# Mutating an antibody Fv against a bacterial N-acetyltransferase

The target was a bacterial N-acetyltransferase, or possibly one domain of it, and the binder was an antibody Fv.

Target sequence: MMYLETERLIVRSLQQSDELPFIEMASDGSLTEIYGDCGECHKWMGRFISEAMELEALNNPRNEYLAFAIEEKVSHAVVGSVGSSFYEDFDEVGVTYFIGAKYRGNGYAAEALLSFVNYLCTTYDIAKLVATANVHNIASCKTLEQADFVLVETKMYQDLYDECEGMSNIYIRKK

Starting design: VH: EVQLQESGPSLVKPSQTLSLTCSVTGVDIRGDRLNWIRKFPGNKFEYMGYISFFRNTHYNPSLKSRISFTRDTSKNQFYLKLNSVTTEDTATYYCAIDFVYIWGAGTTVTVSS VL: DVVMTQSPVSLPVSLGDQASISCRSSQSLVYTNGDNRLHWFLQKPGQSPKLLIYKASNRASGVPDRFSGSGSGTDFTFKISRVEAEDLGVYFCFQSYSPQVTFGGGTKLEIK

Predicted starting complex, target first:
């Protein structure tokens, strides 16, 4: 079971009760860059959370994705997610994250991501991480830079989450 | 009730590309690992690999140079493409979901001149 | 690849007998949460595979309680307490510990 504390947040293992807050965060369409079309997400979110819990038990970020909840310490609200996926094109573990729209603008993404990156590198002896963000997603690009990711390339790329190619910034973070 | 059904050609000539479709009803495939397995004559199963929620893929190393998986979540379908087939690719092909717990009916593909 | 060794290859029985099938893996199949990633399915002639036991000992939905599984780590056993005619077919174990799923060679349950 995963449990990381930051100043304001807890990054923790997903549990089935996270389904409702994840559906709420996805329902306004703002997470399309992460989940694709979320118009009917109530039909699949429960199974996604169940699979994520199984893959955490596998405990192998070079083979399977990992996904975790971000919770505020004080309110206990689920405010977002951090995770990892293996990017075969780069032969590296990559990171993903989101903060629900009503919780944005508080620095939560960078705070959670820094803690999660340290966890990944230490726990799995990972020397290098990758991240991608659409060039127009200024907030994501800034979050990655605040988490010490360095832009190394900008190109047309089909991200793991995307249905088609888009102009993307490719970031690397060394341990 | 969850159901999976494979569809595609029953006969393919050597050196051609085999393309199969898995159609899923009763569940949305976005939250699942989507698997392909084949069964050779003689009751020998071979796992071909999967495509997952984030389009992470795993391919059987023996097939990696010839195989690709895709999906279309708007149609609730996922796909197998196997290039450069030979007679040794003659098999019954299955799709499966839920960590290979739920299987389709299978479709038999013969590779022959 | 994780090698799965299944025995016997053929298991002739009379109706009402107990049946026991062994499956051994080349490495431990235990996840960090304690789950054994070893499963059993049946394929009858002309039918799709049907899951019977998942994670070593859990019966899948709708599976009669005469079917059971046990074992841990590398050694696993599948049992039928009283074989019925509808149980005839080929039984397979498979592992989902590795991303590369592998299968046992099968055990044909048949009337002697």

The site combined a helical surface, running from R47 to L58, with aromatic residues such as Y35, W44, F48 and Y65 and loops rich in acidic side chains. Binder residues are labelled VH or VL and numbered sequentially along each chain; residues without a chain label belong to the target.

Every structure, and every verdict on whether a mutation strengthened, weakened or preserved binding, was computed rather than measured. Each candidate was compared with its parent, the best design up to that point.

## 1. VH I29L

VH I29, in CDR-H1, had no consistent contact with the target. With leucine in its place, the candidate came out level in the prediction, and the parent was kept. The leucine only grazed R47, so exchanging these hydrophobic isomers probably altered little that mattered.

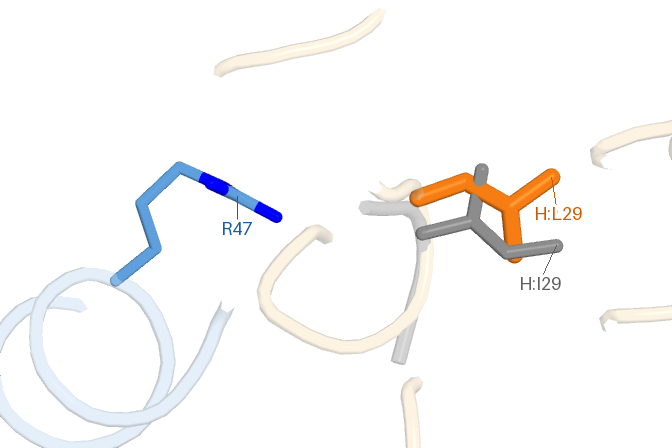
VH I29L beside target R47, with the old side chain in gray, the new one in orange and target residues in blue. Each close-up shows one of several predicted models, with close polar atoms joined by dashes; a bond that most other predictions lack is treated as absent in the text.

## 2. VH R30K

VH R30, in CDR-H1, hydrogen-bonded to the backbone of D37 and lay against W44. The lysine candidate was predicted to bind about as well as the parent, which stayed. Lysine preserved both contacts and added a hydrogen bond to the Y35 backbone. Either long hydrogen-bond donor apparently served.

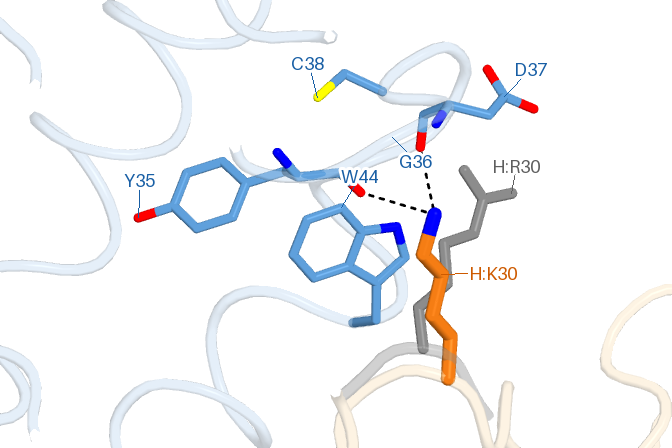
VH R30K with target Y35, G36, D37, C38 and W44.

## 3. VH T57R and VL D35N

VH T57, in CDR-H2, brushed E88, while VL D35, in CDR-L1, sat close to the like-charged E54. The double mutant came out ahead in the prediction and became the parent.

The arginine made only light contact with E88 and L160, as did the asparagine with E54. VH F54 gained contacts with S85 and T96, although VH R55 lost two hydrogen bonds to the target backbone. Removing a repulsion and adding positive charge both plausibly suited this acidic surface, but their contributions could not be separated.

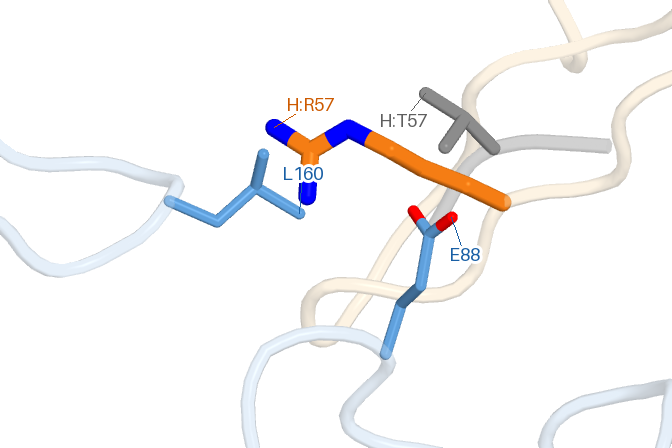
VH T57R with target E88 and L160.

## 4. VH F53D

VH F53, in CDR-H2, nestled among Y35, W44, F48, Y65 and Y161. By the model, the aspartate candidate was far less likely to bind, and it was discarded. Hydrogen bonds to Y161 replaced all the aromatic packing. The likely cost was twofold: a large nonpolar surface was lost, and a charge entered surroundings poorly able to solvate it.

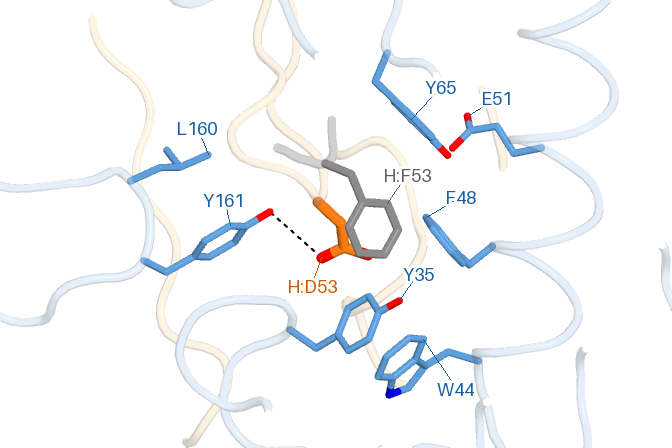
VH F53D with target Y35, W44, F48, E51, Y65, L160 and Y161.

## 5. VH R30K and VL N33F

VH R30 contacted D37 and W44, and VL N33, in CDR-L1, rested against A57. Together the mutations fell far behind the parent in the prediction and were dropped.

The model could not place this binder reliably, leaving no contacts to interpret. Since VH R30K had been neutral in the starting design, suspicion fell on the bulky phenylalanine, though that mutation was not tested alone.

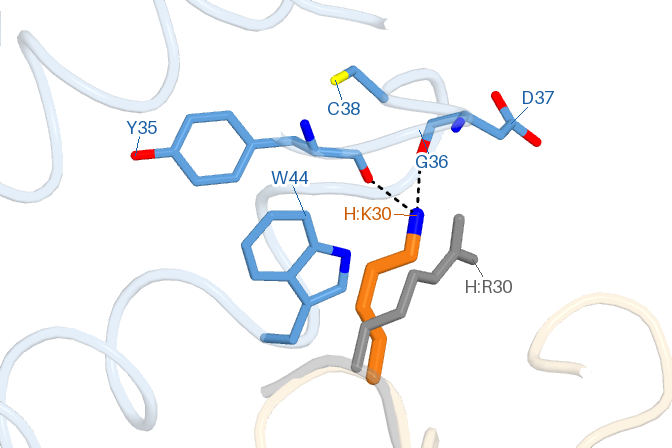
VH R30K with target Y35, G36, D37, C38 and W44.

## 6. VH D98N

VH D98, in CDR-H3, made no persistent contact with the target. Predicted binding was essentially unchanged by its amide counterpart, and the parent stood. The asparagine made no stable contact either, suggesting that this charge mattered little in this parent.

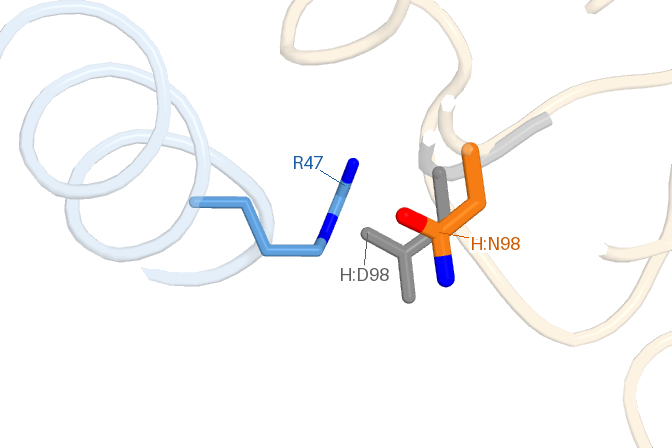
VH D98N with target R47.

## 7. VH R33K

VH R33, in CDR-H1, formed salt bridges with both E51 and E64. The lysine candidate was predicted to bind worse and was set aside.

Only the E64 bridge survived, and VH F99 lost its contact with L55. Positive charge alone seemed insufficient: arginine's longer reach and broad guanidinium group probably fitted between the glutamates better.

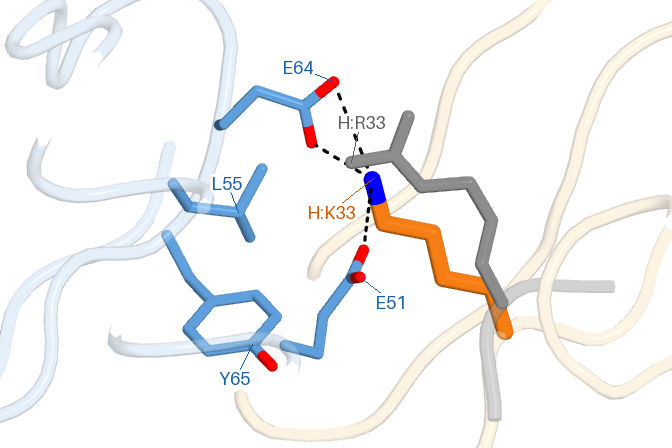
VH R33K with target E51, L55, E64 and Y65.

## 8. VH R33G

Here the arginine bridging E51 and E64 was replaced by glycine, which has no side chain. This candidate came out behind in the prediction, so the arginine stayed.

Both salt bridges disappeared, leaving a hydrogen bond from the glycine backbone to E51. As with lysine, VH F99 parted from L55, hinting that the arginine also helped seat the neighboring loop.

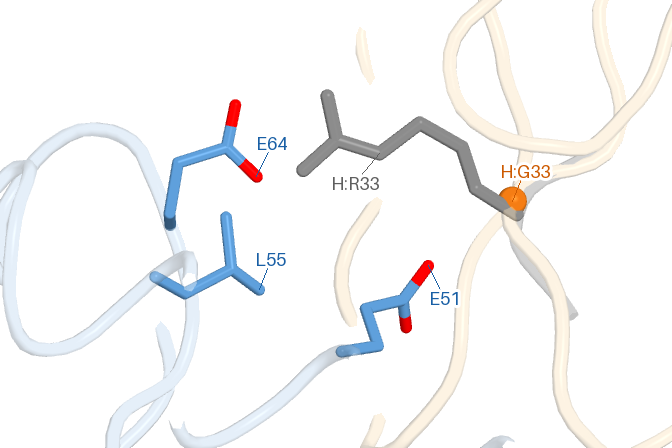
VH R33G with target E51, L55 and E64.

## 9. VH G31R

VH G31, in CDR-H1, lay in glancing contact with W44, R47 and F48. Arginine there made the design much less likely to bind, by the model, and was rejected.

No dependable binding arrangement emerged. The long side chain may have lacked room or been repelled by R47, or the loop may have needed a backbone shape that glycine adopts readily.

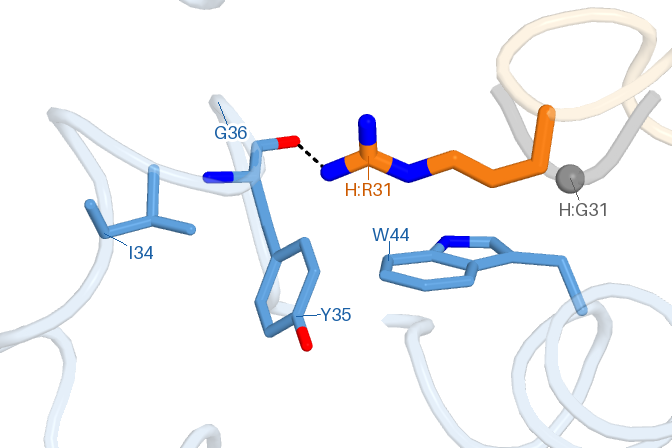
VH G31R with target I34, Y35, G36 and W44.

## 10. VH R33H and VH F54T

VH R33 paired with E51 and E64. VH F54, in CDR-H2, pressed against Y35, F48, Y65, A67 and T96, while its backbone hydrogen-bonded to S85 and Y161. The candidate was predicted to bind far worse, and neither mutation was kept.

Its position on the target was too uncertain to analyze. Histidine is shorter than arginine and mostly neutral, and threonine offers much less nonpolar surface than phenylalanine, so either or both could have been responsible.

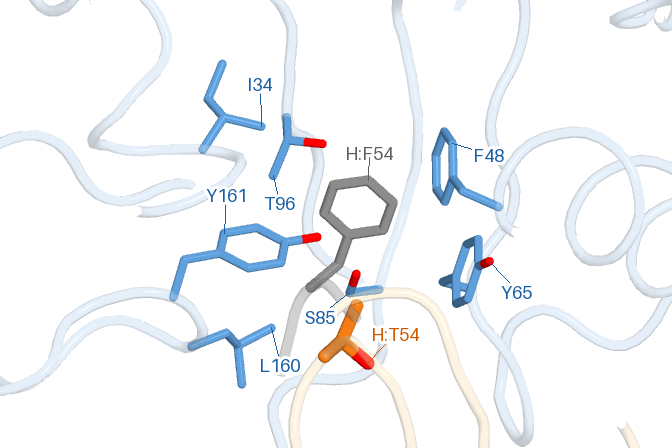
VH F54T with target I34, F48, Y65, S85, T96, L160 and Y161.

## 11. VH R30Q

VH R30 lay along W44 and D37, hydrogen-bonding to the latter's backbone. With glutamine, the prediction was about even, and the parent remained.

The neutral amide retained the hydrogen bond and the W44 contact. Taken with the lysine result, this suggested that a fairly long donor sufficed here, charged or not.

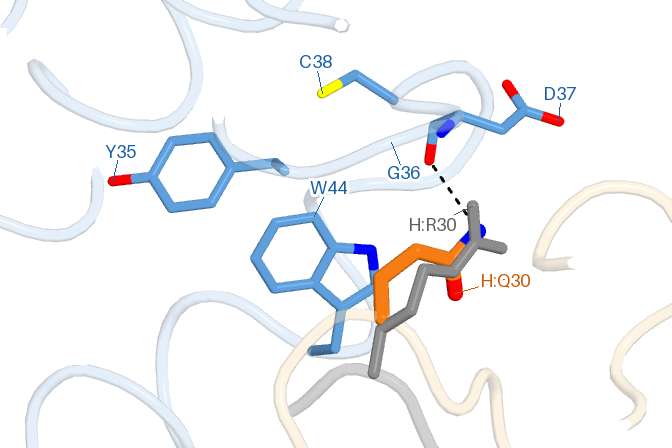
VH R30Q with target Y35, G36, D37, C38 and W44.

## 12. VL Y31R and VL Y97M

VL Y31, in CDR-L1, covered A57 and L58, and VL Y97, in CDR-L3, just reached L58. The pair came out behind in the prediction and was not carried forward.

The arginine kept contact with L58 but not A57, the methionine only skimmed L58, and VH F54 lost contacts with T96 and Y161. Aromatic rings may have suited this nonpolar helix end better, although neither mutation could be blamed individually.

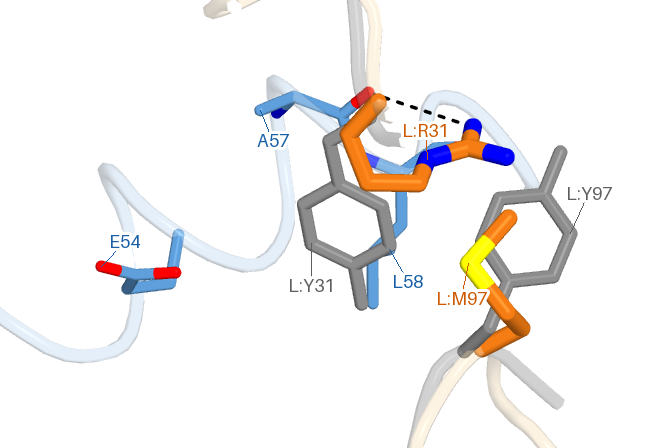
VL Y31R and VL Y97M with target E54, A57 and L58.

## 13. VL N36S

VL N36, in CDR-L1, had no regular contact with the target. The serine candidate was more likely to bind, by the model, and took over as parent.

Serine made no lasting contact either. Nearby, however, VL Y31 gained a hydrogen bond to E54 and VL R37 settled against L58, while VH K64 formed a salt bridge with E88. An adjustment of the loop was plausible, but no direct contact explained the result.

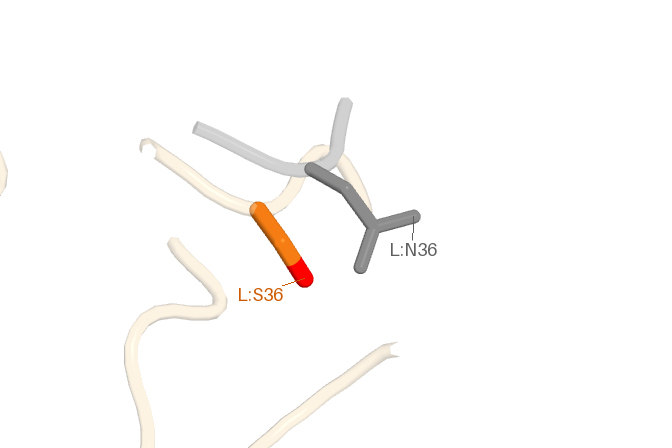
VL N36S, with no target residue close enough to be drawn.

## 14. VH D28M

VH D28, in CDR-H1, touched W44 and hydrogen-bonded through its backbone to R47. Methionine was predicted to improve binding, and this candidate became the parent.

The new side chain lay against E40, K43 and W44. VH R30 shifted from D37 to Y35 and gained a salt bridge with E163, whereas VH R33 lost its bridge to E51. A flexible nonpolar chain probably matched the tryptophan and the aliphatic stems of E40 and K43 better than a short carboxylate did.

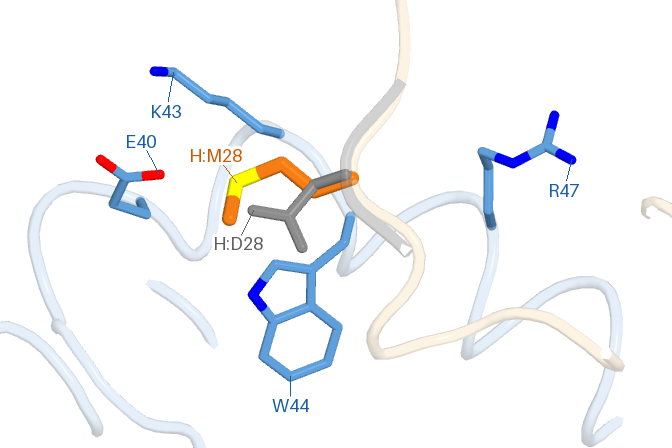
VH D28M with target E40, K43, W44 and R47.

## 15. VH D32S

VH D32, in CDR-H1, formed a salt bridge with R47 but also lay near the like-charged E51. With serine, the candidate trailed in the prediction, and the aspartate was retained.

Serine offered R47 only a hydrogen bond. VH D98 picked up a salt bridge to R47, but VH F54 lost packing against S85 and T96. The original ion pair was apparently worth more than relief from the E51 repulsion.

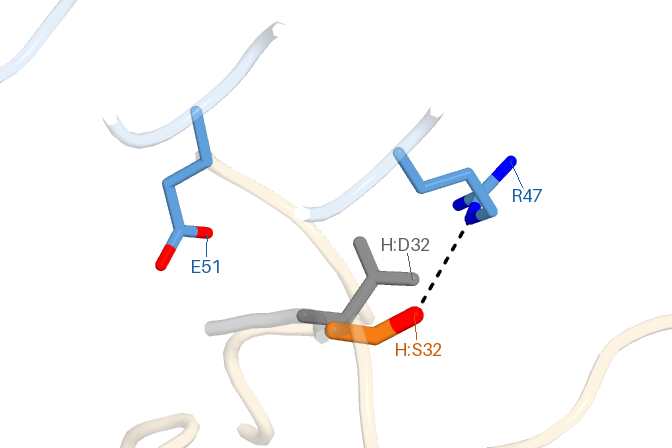
VH D32S with target R47 and E51.

## The resulting design

Candidate 14 was the best overall, carrying VH D28M, VH T57R, VL D35N and VL N36S. It was predicted to bind far better than the starting design, with a confidently modelled interface.

Final design: VH: EVQLQESGPSLVKPSQTLSLTCSVTGVMIRGDRLNWIRKFPGNKFEYMGYISFFRNRHYNPSLKSRISFTRDTSKNQFYLKLNSVTTEDTATYYCAIDFVYIWGAGTTVTVSS VL: DVVMTQSPVSLPVSLGDQASISCRSSQSLVYTNGNSRLHWFLQKPGQSPKLLIYKASNRASGVPDRFSGSGSGTDFTFKISRVEAEDLGVYFCFQSYSPQVTFGGGTKLEIK

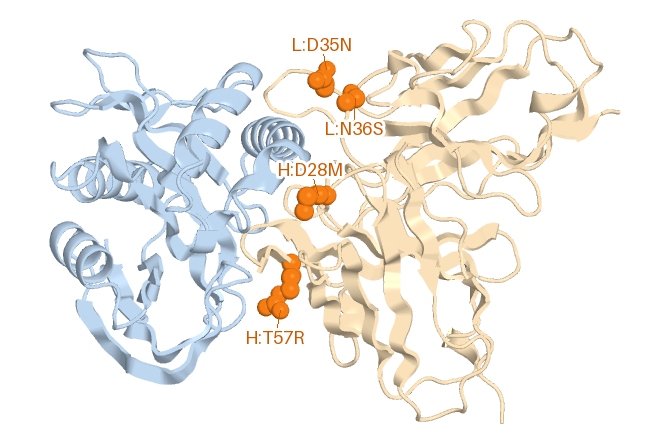
The whole final complex, with the target in pale blue, the binder in pale orange and side chains that differ from the start as orange spheres.

## What the target wanted from a binder

The predictions favored a nonpolar center, with aromatic VH F53 and VH F54 against the region around Y35, F48, Y65 and T96, and methionine at VH 28 beside W44. Along the helix, VH F99 lay against E51, E54 and L55, and VL Y31 against L58, though neither was tested alone.

Around this center they favored matched charges: arginine at VH 33 for E64, and aspartate at VH 32 for R47. VL R37 and VL K55 paired with E54 in both the starting and final models. Neutral VL N35 and positive VH R57 were favored as a pair, and serine at VL 36 seemed to help indirectly. VH 30 accepted long hydrogen-bond donors, while VH 29 and VH 98 tolerated conservative mutations.

The predictions argued most strongly against an acid at VH 53 and arginine in place of the glycine at VH 31, and also against shortening VH R33 or neutralizing VH D32. Phenylalanine at VL 33, threonine at VH 54 and replacement of the tyrosines at VL 31 and VL 97 were suspect, but only on evidence from double mutants.